Designing a minibinder for GTP cyclohydrolase-2

A proline stands at the head of a helix in the target, GTP cyclohydrolase-2 from a Saprospiraceae bacterium, offering its nonpolar ring to an 81-residue helical minibinder. Every structure and binding outcome discussed here comes from computational prediction rather than measurement.

Target: MNDKFYLERPGAQLPTDFGPFKIYTFPAEFPGYPNLLLLPEEGSLANNALVRIHSECLTGDVFASRRCDCGYQLHSSLQRIAAEGGALIYLRQEGRGIGLEKKIEAYTLQDMGMDTVEANLHLGHEVDERNYGQAVHILQTLSLSQIRLLSNNPLKKQYLEEHGIHVTEMIPVQKPVDHYNERYLHAKKYKLGHLLP

Starting binder: QPLSVRELAQRFIHLVARILRQPRVSQDQVDELKDLSDRIFAGFEENEPRRRLRRVLNDPDSSDEARKEAGRDVAEILLND

Backbone model:
Amino acid sequence: MNDKFYLERPGAQLPTDFGPFKIYTFPAEFPGYPNLLLLPEEGSLANNALVRIHSECLTGDVFASRRCDCGYQLHSSLQRIAAEGGALIYLRQEGRGIGLEKKIEAYTLQDMGMDTVEANLHLGHEVDERNYGQAVHILQTLSLSQIRLLSNNPLKKQYLEEHGIHVTEMIPVQKPVDHYNERYLHAKKYKLGHLLP
Amino acid sequence: QPLSVRELAQRFIHLVARILRQPRVSQDQVDELKDLSDRIFAGFEENEPRRRLRRVLNDPDSSDEARKEAGRDVAEILLND
Repeated sequence: MNDKFYLERPGAQLPTDFGPFKIYTFPAEFPGYPNLLLLPEEGSLANNALVRIHSECLTGDVFASRRCDCGYQLHSSLQRIAAEGGALIYLRQEGRGIGLEKKIEAYTLQDMGMDTVEANLHLGHEVDERNYGQAVHILQTLSLSQIRLLSNNPLKKQYLEEHGIHVTEMIPVQKPVDHYNERYLHAKKYKLGHLLP
Repeated sequence: QPLSVRELAQRFIHLVARILRQPRVSQDQVDELKDLSDRIFAGFEENEPRRRLRRVLNDPDSSDEARKEAGRDVAEILLND
């Protein structure tokens, strides 16, 4: 753990339903929209720490939208980090307003019949690497060059490793196997088996 | 030159977007989705969206809608998570 980091940037206590944390701010591209670091209040970062790099998703994180898995990803990551130790990095990608406005626009296009992927590409959303540079900075400040990453996305791993952070393990962050989805696929098989010779 | 994971992901996302605009998914597109997915996620433990994609693309009786949905779910991982 970098003791200088704690002395120069005192964290605030943040008790949560998942456990007690300390919360810290880090500079971001725009004033008033700092990135956040959450560490469990007790304990220290272990070697090969468990890390979640979470891009802000206001509709999921705050309003519990079911149009994305963001809220689940955030809450399950907080629960695991509180229990096992680690760090959550919260990137304020929607805090500039442009990202959130574009996201809501994408939703309105989807409501009018455009699919999710098409809506994102139509609005110029591409694979974006710049957002993780600020996460690399936070990891470097914590003196973490090796982590276990809570993410489903190989692009996050690729970015981190290209910038000197070794990702020893990708830990999926997804809802448990959905019995409805399994039954749907299973029922589809049974229907096809009865209808096809 | 080998394609980077980013270039493979961009190709996958654009292929999915094209498929979503079509009434049918061709076998060539199924094969390309498999190849891109396998290369993008090489060495990763399989998560549920990828498992669904593999199952759907390997099942010749899957509907075009099932293939589109499975492709969409994986593309959303690459775009959002």

Each mutant is made from, and compared with, the best binder so far, called the template. All mutations are in the binder.

1. Problem: What follows from L to V at position 20 in helix 1 and E to S at position 76 in helix 4? Solution: Predicted affinity rises, and this mutant becomes the template. V20 keeps target D115 but releases V117, while S76 gives up the hydrogen bond to target T116. Binder R21 gains a salt bridge to target E118, and binder R6 and Q10 engage target D128. The shorter side chains may let helix 1 settle into these pairings.

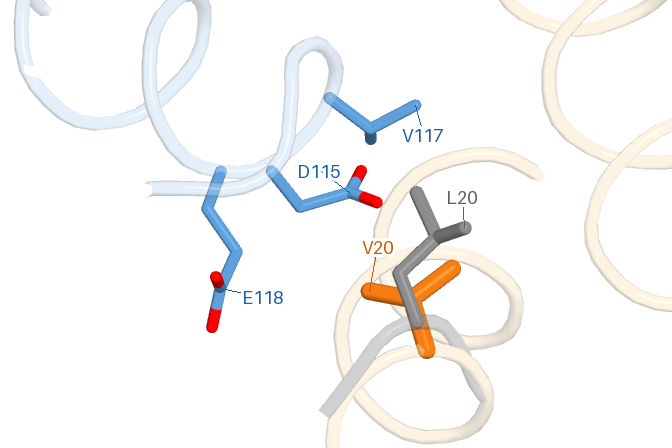
L to V at position 20 (old side chain gray, new orange), with target D115, V117 and E118 in blue. Dashes in these pictures mark polar contacts in a single prediction; the discussion ignores those that don't recur across predictions.

2. Problem: How do Q to R at position 10 in helix 1 and E to N at position 48 in helix 3 fare? Solution: The mutant ranks higher, and both mutations are kept. R10 still rests on target V127 but loses the hydrogen bond to D128. N48 retains a backbone hydrogen bond to target Q174 and now also nestles against it. Both mutations make the binder less negative, which may suit a site rich in acidic residues.

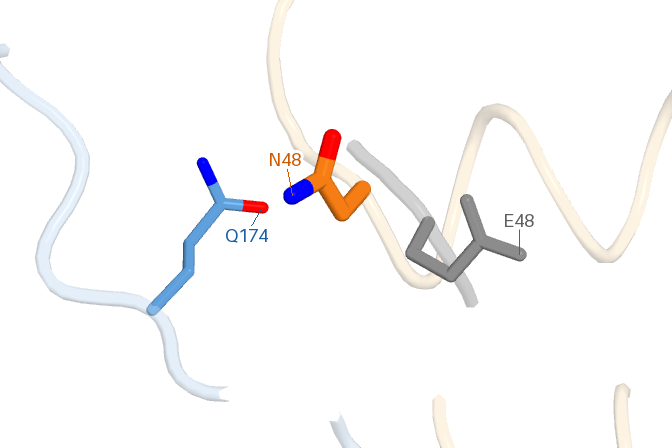
E to N at position 48, with target Q174.

3. Problem: Helix 1 receives I to Y at position 13, H to Q at position 14 and A to R at position 17. What happens? Solution: Predicted affinity falls sharply, so the template stays. Its I13 lies against target L121 and V127, its H14 meets L121, and its A17 grazes V117 and L121. The mutant cannot be placed reliably. Bulky tyrosine and charged arginine plausibly fit this hydrophobic patch poorly.

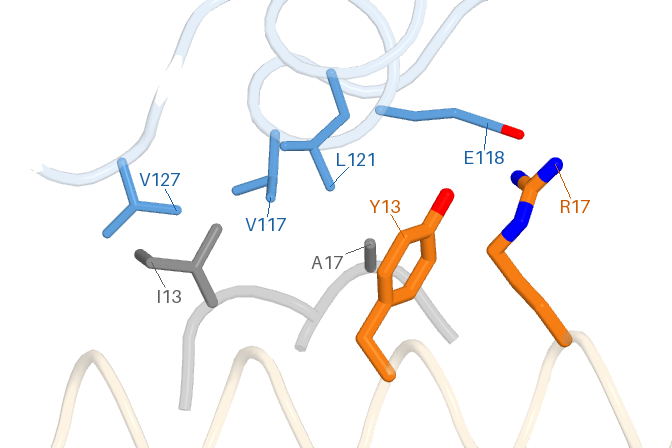
I to Y at position 13 and A to R at position 17, overlaid on the template's pose, with target V117, E118, L121 and V127.

4. Problem: Toward the C terminus, what do R to Q at position 72, N to E at position 80 and D to E at position 81 do? Solution: They are predicted to diminish binding and are dropped. Q72 offers target D115 only a hydrogen bond, where arginine makes a salt bridge and also touches V117. The backbone bond at position 80 moves from target R130 to N153. E81 keeps salt bridges to target R52 and K156 but loses hydrogen bonds to S151, N152 and N153. Losing the arginine while adding negative charge may be the cost.

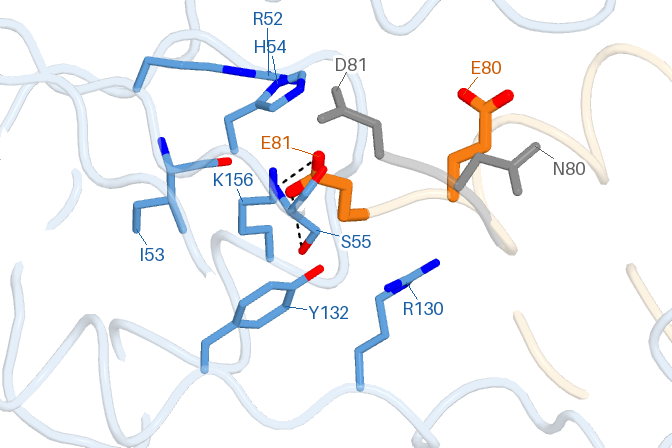
N to E at position 80 and D to E at position 81, with target residues including R52, R130, Y132 and K156.

5. Problem: Where does a mutant with I to V at position 13 and A to E at position 66 rank? Solution: It ranks far lower, has no dependable binding geometry, and is discarded. Binder A66, in helix 4, makes no lasting target contact, whereas I13 spans target L121 and V127. Valine may be too short for that job, although the glutamate could also disturb the binder's fold.

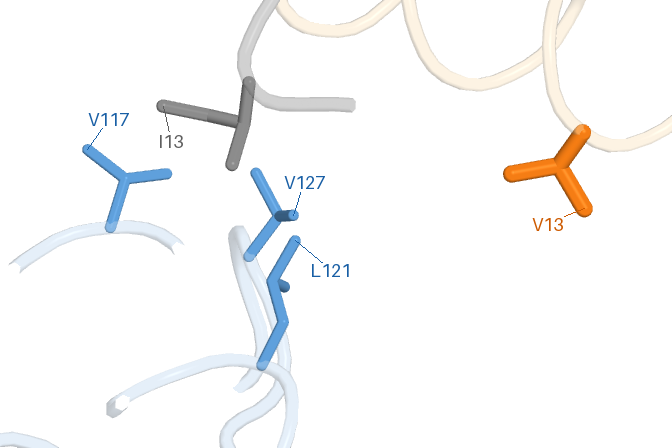
I to V at position 13, overlaid on the template's pose, with target V117, L121 and V127.

6. Problem: What comes of F to L at loop position 44, plus E to R at position 65 and I to A at position 77 in helix 4? Solution: The mutant scores far below the template, which stands, and its placement is uncertain. In the template, F44 touches target N152, M170 and P172, and binder E65 has no regular partner. Binder I77 leans on target N152 and N153, with a backbone hydrogen bond to the latter. Trimming that isoleucine may remove an anchor, but its effect is not isolated.

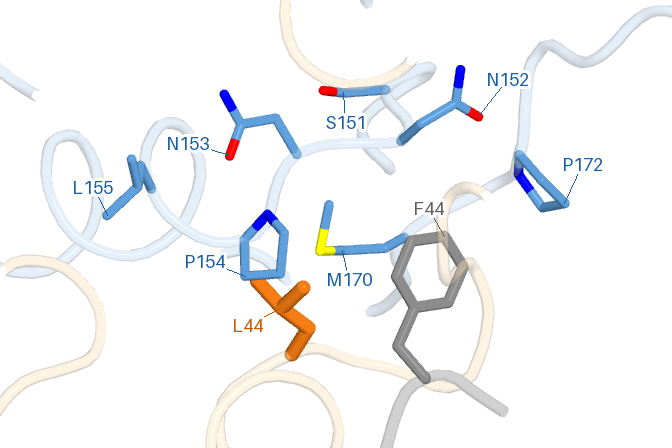
F to L at position 44, overlaid on the template's pose, with target residues including N152, M170 and P172.

7. Problem: What is the effect of S to T at loop position 4 and F to S at position 41 in helix 2? Solution: Predicted affinity is much lower, and neither mutation is kept. No trustworthy complex emerges. Binder S4 only brushes target Q158, while F41 covers the target proline, P154. Aromatic rings pair well with proline, so the small, polar S41 is the likelier cause.

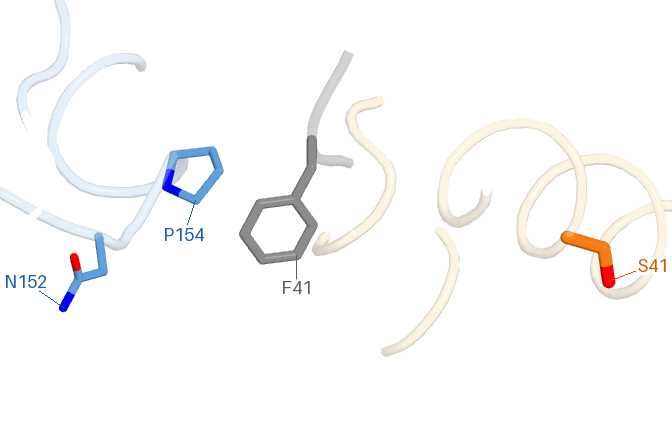
F to S at position 41, overlaid on the template's pose, with target N152 and P154.

8. Problem: V to F at position 5 in helix 1 joins two loop mutations, E to D at position 46 and N to R at position 47. What results? Solution: The mutant ranks lower and is set aside. F5 meets target Q158, as valine does. D46 loses target P172 and Q174, and R47 trades a hydrogen bond to the target's N152 backbone for contact with P172. Binder R6 loses its bonds to target Q158 and E162, and binder I40 leaves target P154, suggesting a shifted fit.

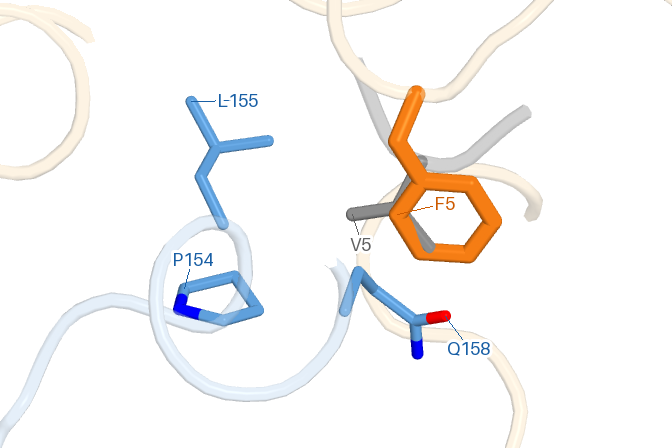
V to F at position 5, with target P154, L155 and Q158.

9. Problem: How does the binder respond to R to A at position 6 in helix 1, with D to G at position 73 and N to S at position 80 in helix 4? Solution: Predicted affinity falls, and the template is retained. A6 preserves the backbone hydrogen bond to target Q158 but cannot form arginine's salt bridges to D128 and E162. S80 loses the backbone bond to target R130. Position 73 has no stable contact either way, though glycine may loosen the helix. Any of these could contribute.

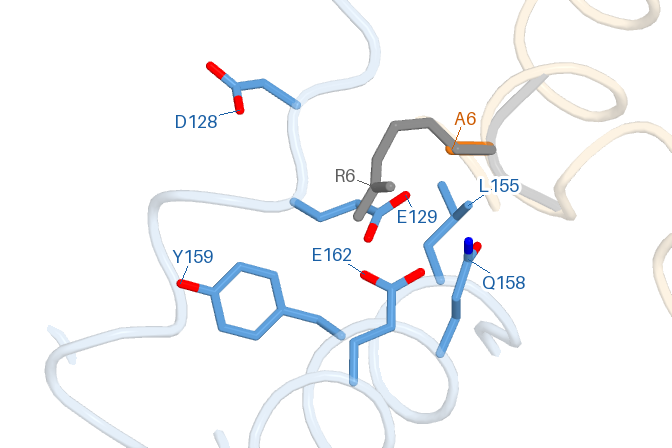
R to A at position 6, with target residues including D128, Q158 and E162.

10. Problem: What about R to W at position 6, V to F at position 16 and L to S at position 79? Solution: They are predicted to diminish binding greatly and are rejected. In the template's helix 1, R6 pairs with target D128 and E162, and V16 sits on target V117. In helix 4, L79 skims target N120 and R130. The mutant has no credible docked position, perhaps because the large rings crowd helix 1's binding face.

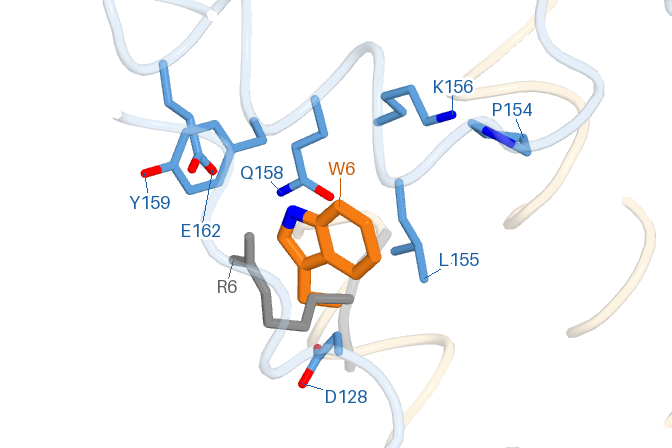
R to W at position 6, overlaid on the template's pose, with target residues including D128, Q158 and E162.

11. Problem: What follows from R to Q at position 52 in helix 3, with E to M at position 69 and N to G at position 80 in helix 4? Solution: Predicted affinity is essentially unchanged, so the template stays. Binder Q52 and M69 reach target Y180 and R183 respectively, from previously unengaged positions, and G80 keeps the backbone bond to target R130. Binder R6, however, loses its bonds to target Q158 and E162. Gains and losses may cancel.

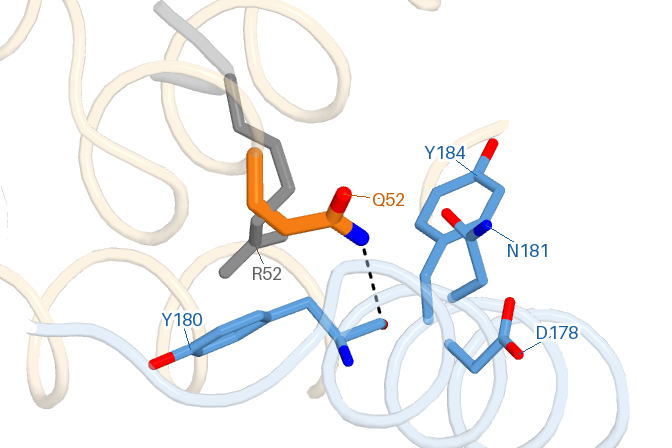
R to Q at binder position 52, with target D178, Y180, N181 and Y184.

12. Problem: How do A to G at position 9 in helix 1 and F to Y at position 41 in helix 2 fare? Solution: The mutant scores far below the template and is dropped, its binding mode unresolved. Binder A9 and F41 normally cover target L155 and P154 respectively. Glycine removes a methyl group and favors helices less, while tyrosine brings a hydroxyl to a nonpolar contact. Either could spoil the fit.

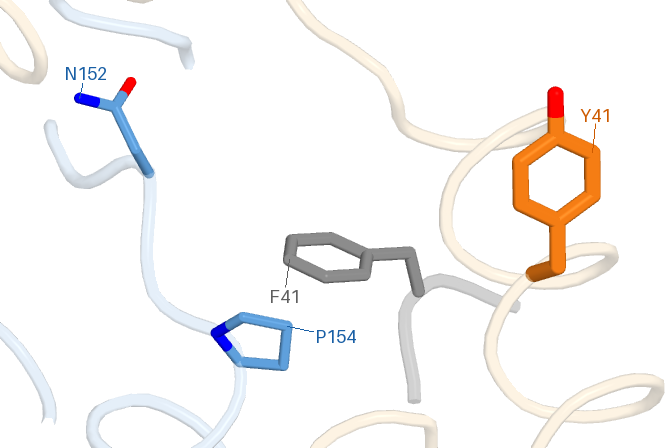
F to Y at position 41, overlaid on the template's pose, with target N152 and P154.

13. Problem: The loops receive F to E at position 44, E to P at position 45 and D to E at position 81. What happens? Solution: The set is predicted to boost binding and is carried forward. E44 gives up target N152 and P172, keeps M170, and gains a salt bridge to K157. Previously unengaged, position 45 now covers target M170 and P172, apparently taking over phenylalanine's nonpolar role. E81 gains a hydrogen bond to target Q73, but loses its salt bridges and approaches the like-charged target D69, so its contribution is unclear.

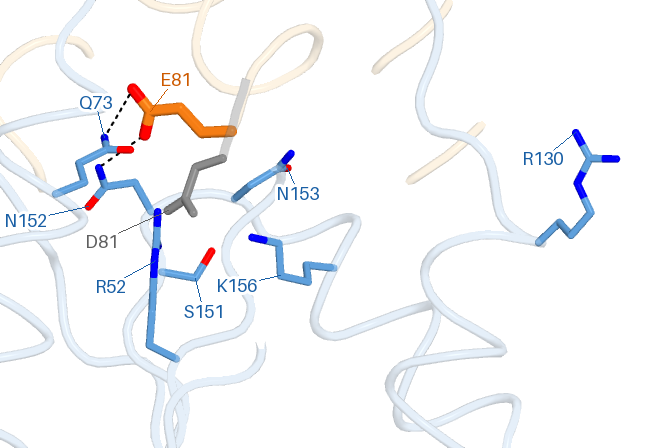
D to E at position 81, with target residues including R52, Q73, N152 and K156.

14. Problem: Within helix 1, what do V to L at position 5 and V to L at position 20 do? Solution: Predicted affinity is lower, and the template holds. L5 turns glancing contacts into packing against target P154, L155 and Q158, and L20 adds target V117 to D115. Yet binder R21 loses its salt bridge to target E118. That bridge appears when position 20 is shortened in mutant 1, suggesting that leucine there hinders it.

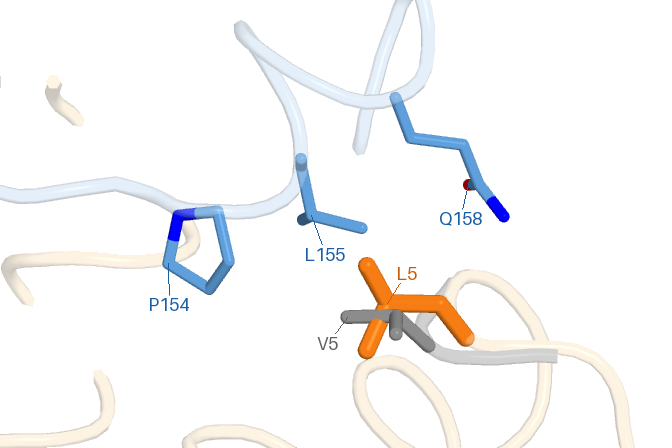
V to L at position 5, with target P154, L155 and Q158.

15. Problem: What comes of V to L at position 5, N to T at loop position 47 and N to F at position 80 in helix 4? Solution: The mutant scores above the template and replaces it. Each position goes from marginal contact to fuller packing: L5 against target P154, L155 and Q158, T47 against target N152, and F80 against target T116 and N120. Burying more surface plausibly helps, though no single mutation can take the credit.

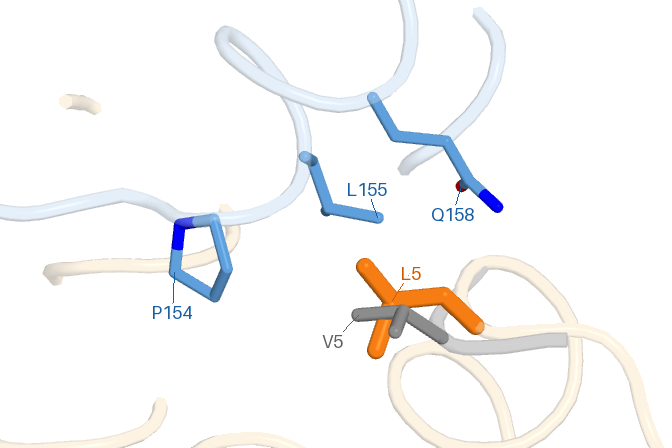
V to L at position 5 in this mutant, with target P154, L155 and Q158.

Mutant 15 is the best design overall. It ranks far higher than the starting binder, and its interface is predicted with confidence.

Final binder: QPLSLRELARRFIHLVARIVRQPRVSQDQVDELKDLSDRIFAGEPETNPRRRLRRVLNDPDSSDEARKEAGRDVASILLFE

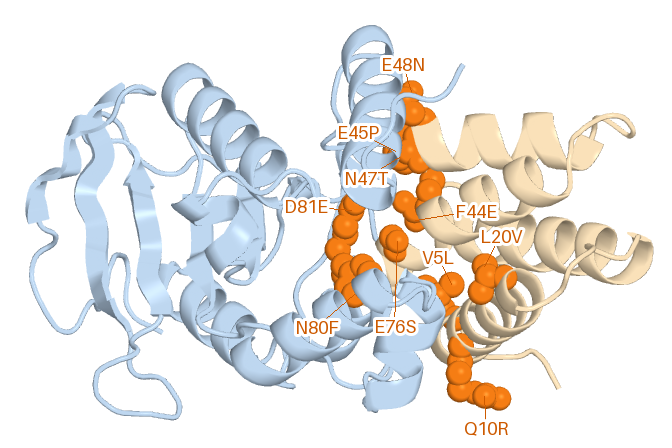
The final complex, with the target pale blue, the binder pale orange, and side chains that differ from the start as orange spheres.

The predictions favor a binder that closely fits two hydrophobic patches. Binder L5, A9, F41 and L78 cover target P154 and L155, while binder I13, H14 and V16 cover target V117 and L121. Binder I77 adds a branched nonpolar side chain against target N152 and N153.

Around these patches, they favor complementary charges: binder R6, R21 and R72 facing target E162, E118 and D115 respectively, and binder E44 facing target K157. The preferred design also has a compact valine at position 20, a proline at 45 over target M170 and P172, a neutral asparagine at 48 beside target Q174, and an aromatic ring at 80.

The predictions disfavor resizing I13, putting polar groups at position 41, trimming A9 or I77, adding bulky aromatics to helix 1's binding face, and removing the arginines at 6 and 72. Because the mutations come in groups, each of these preferences is an inference.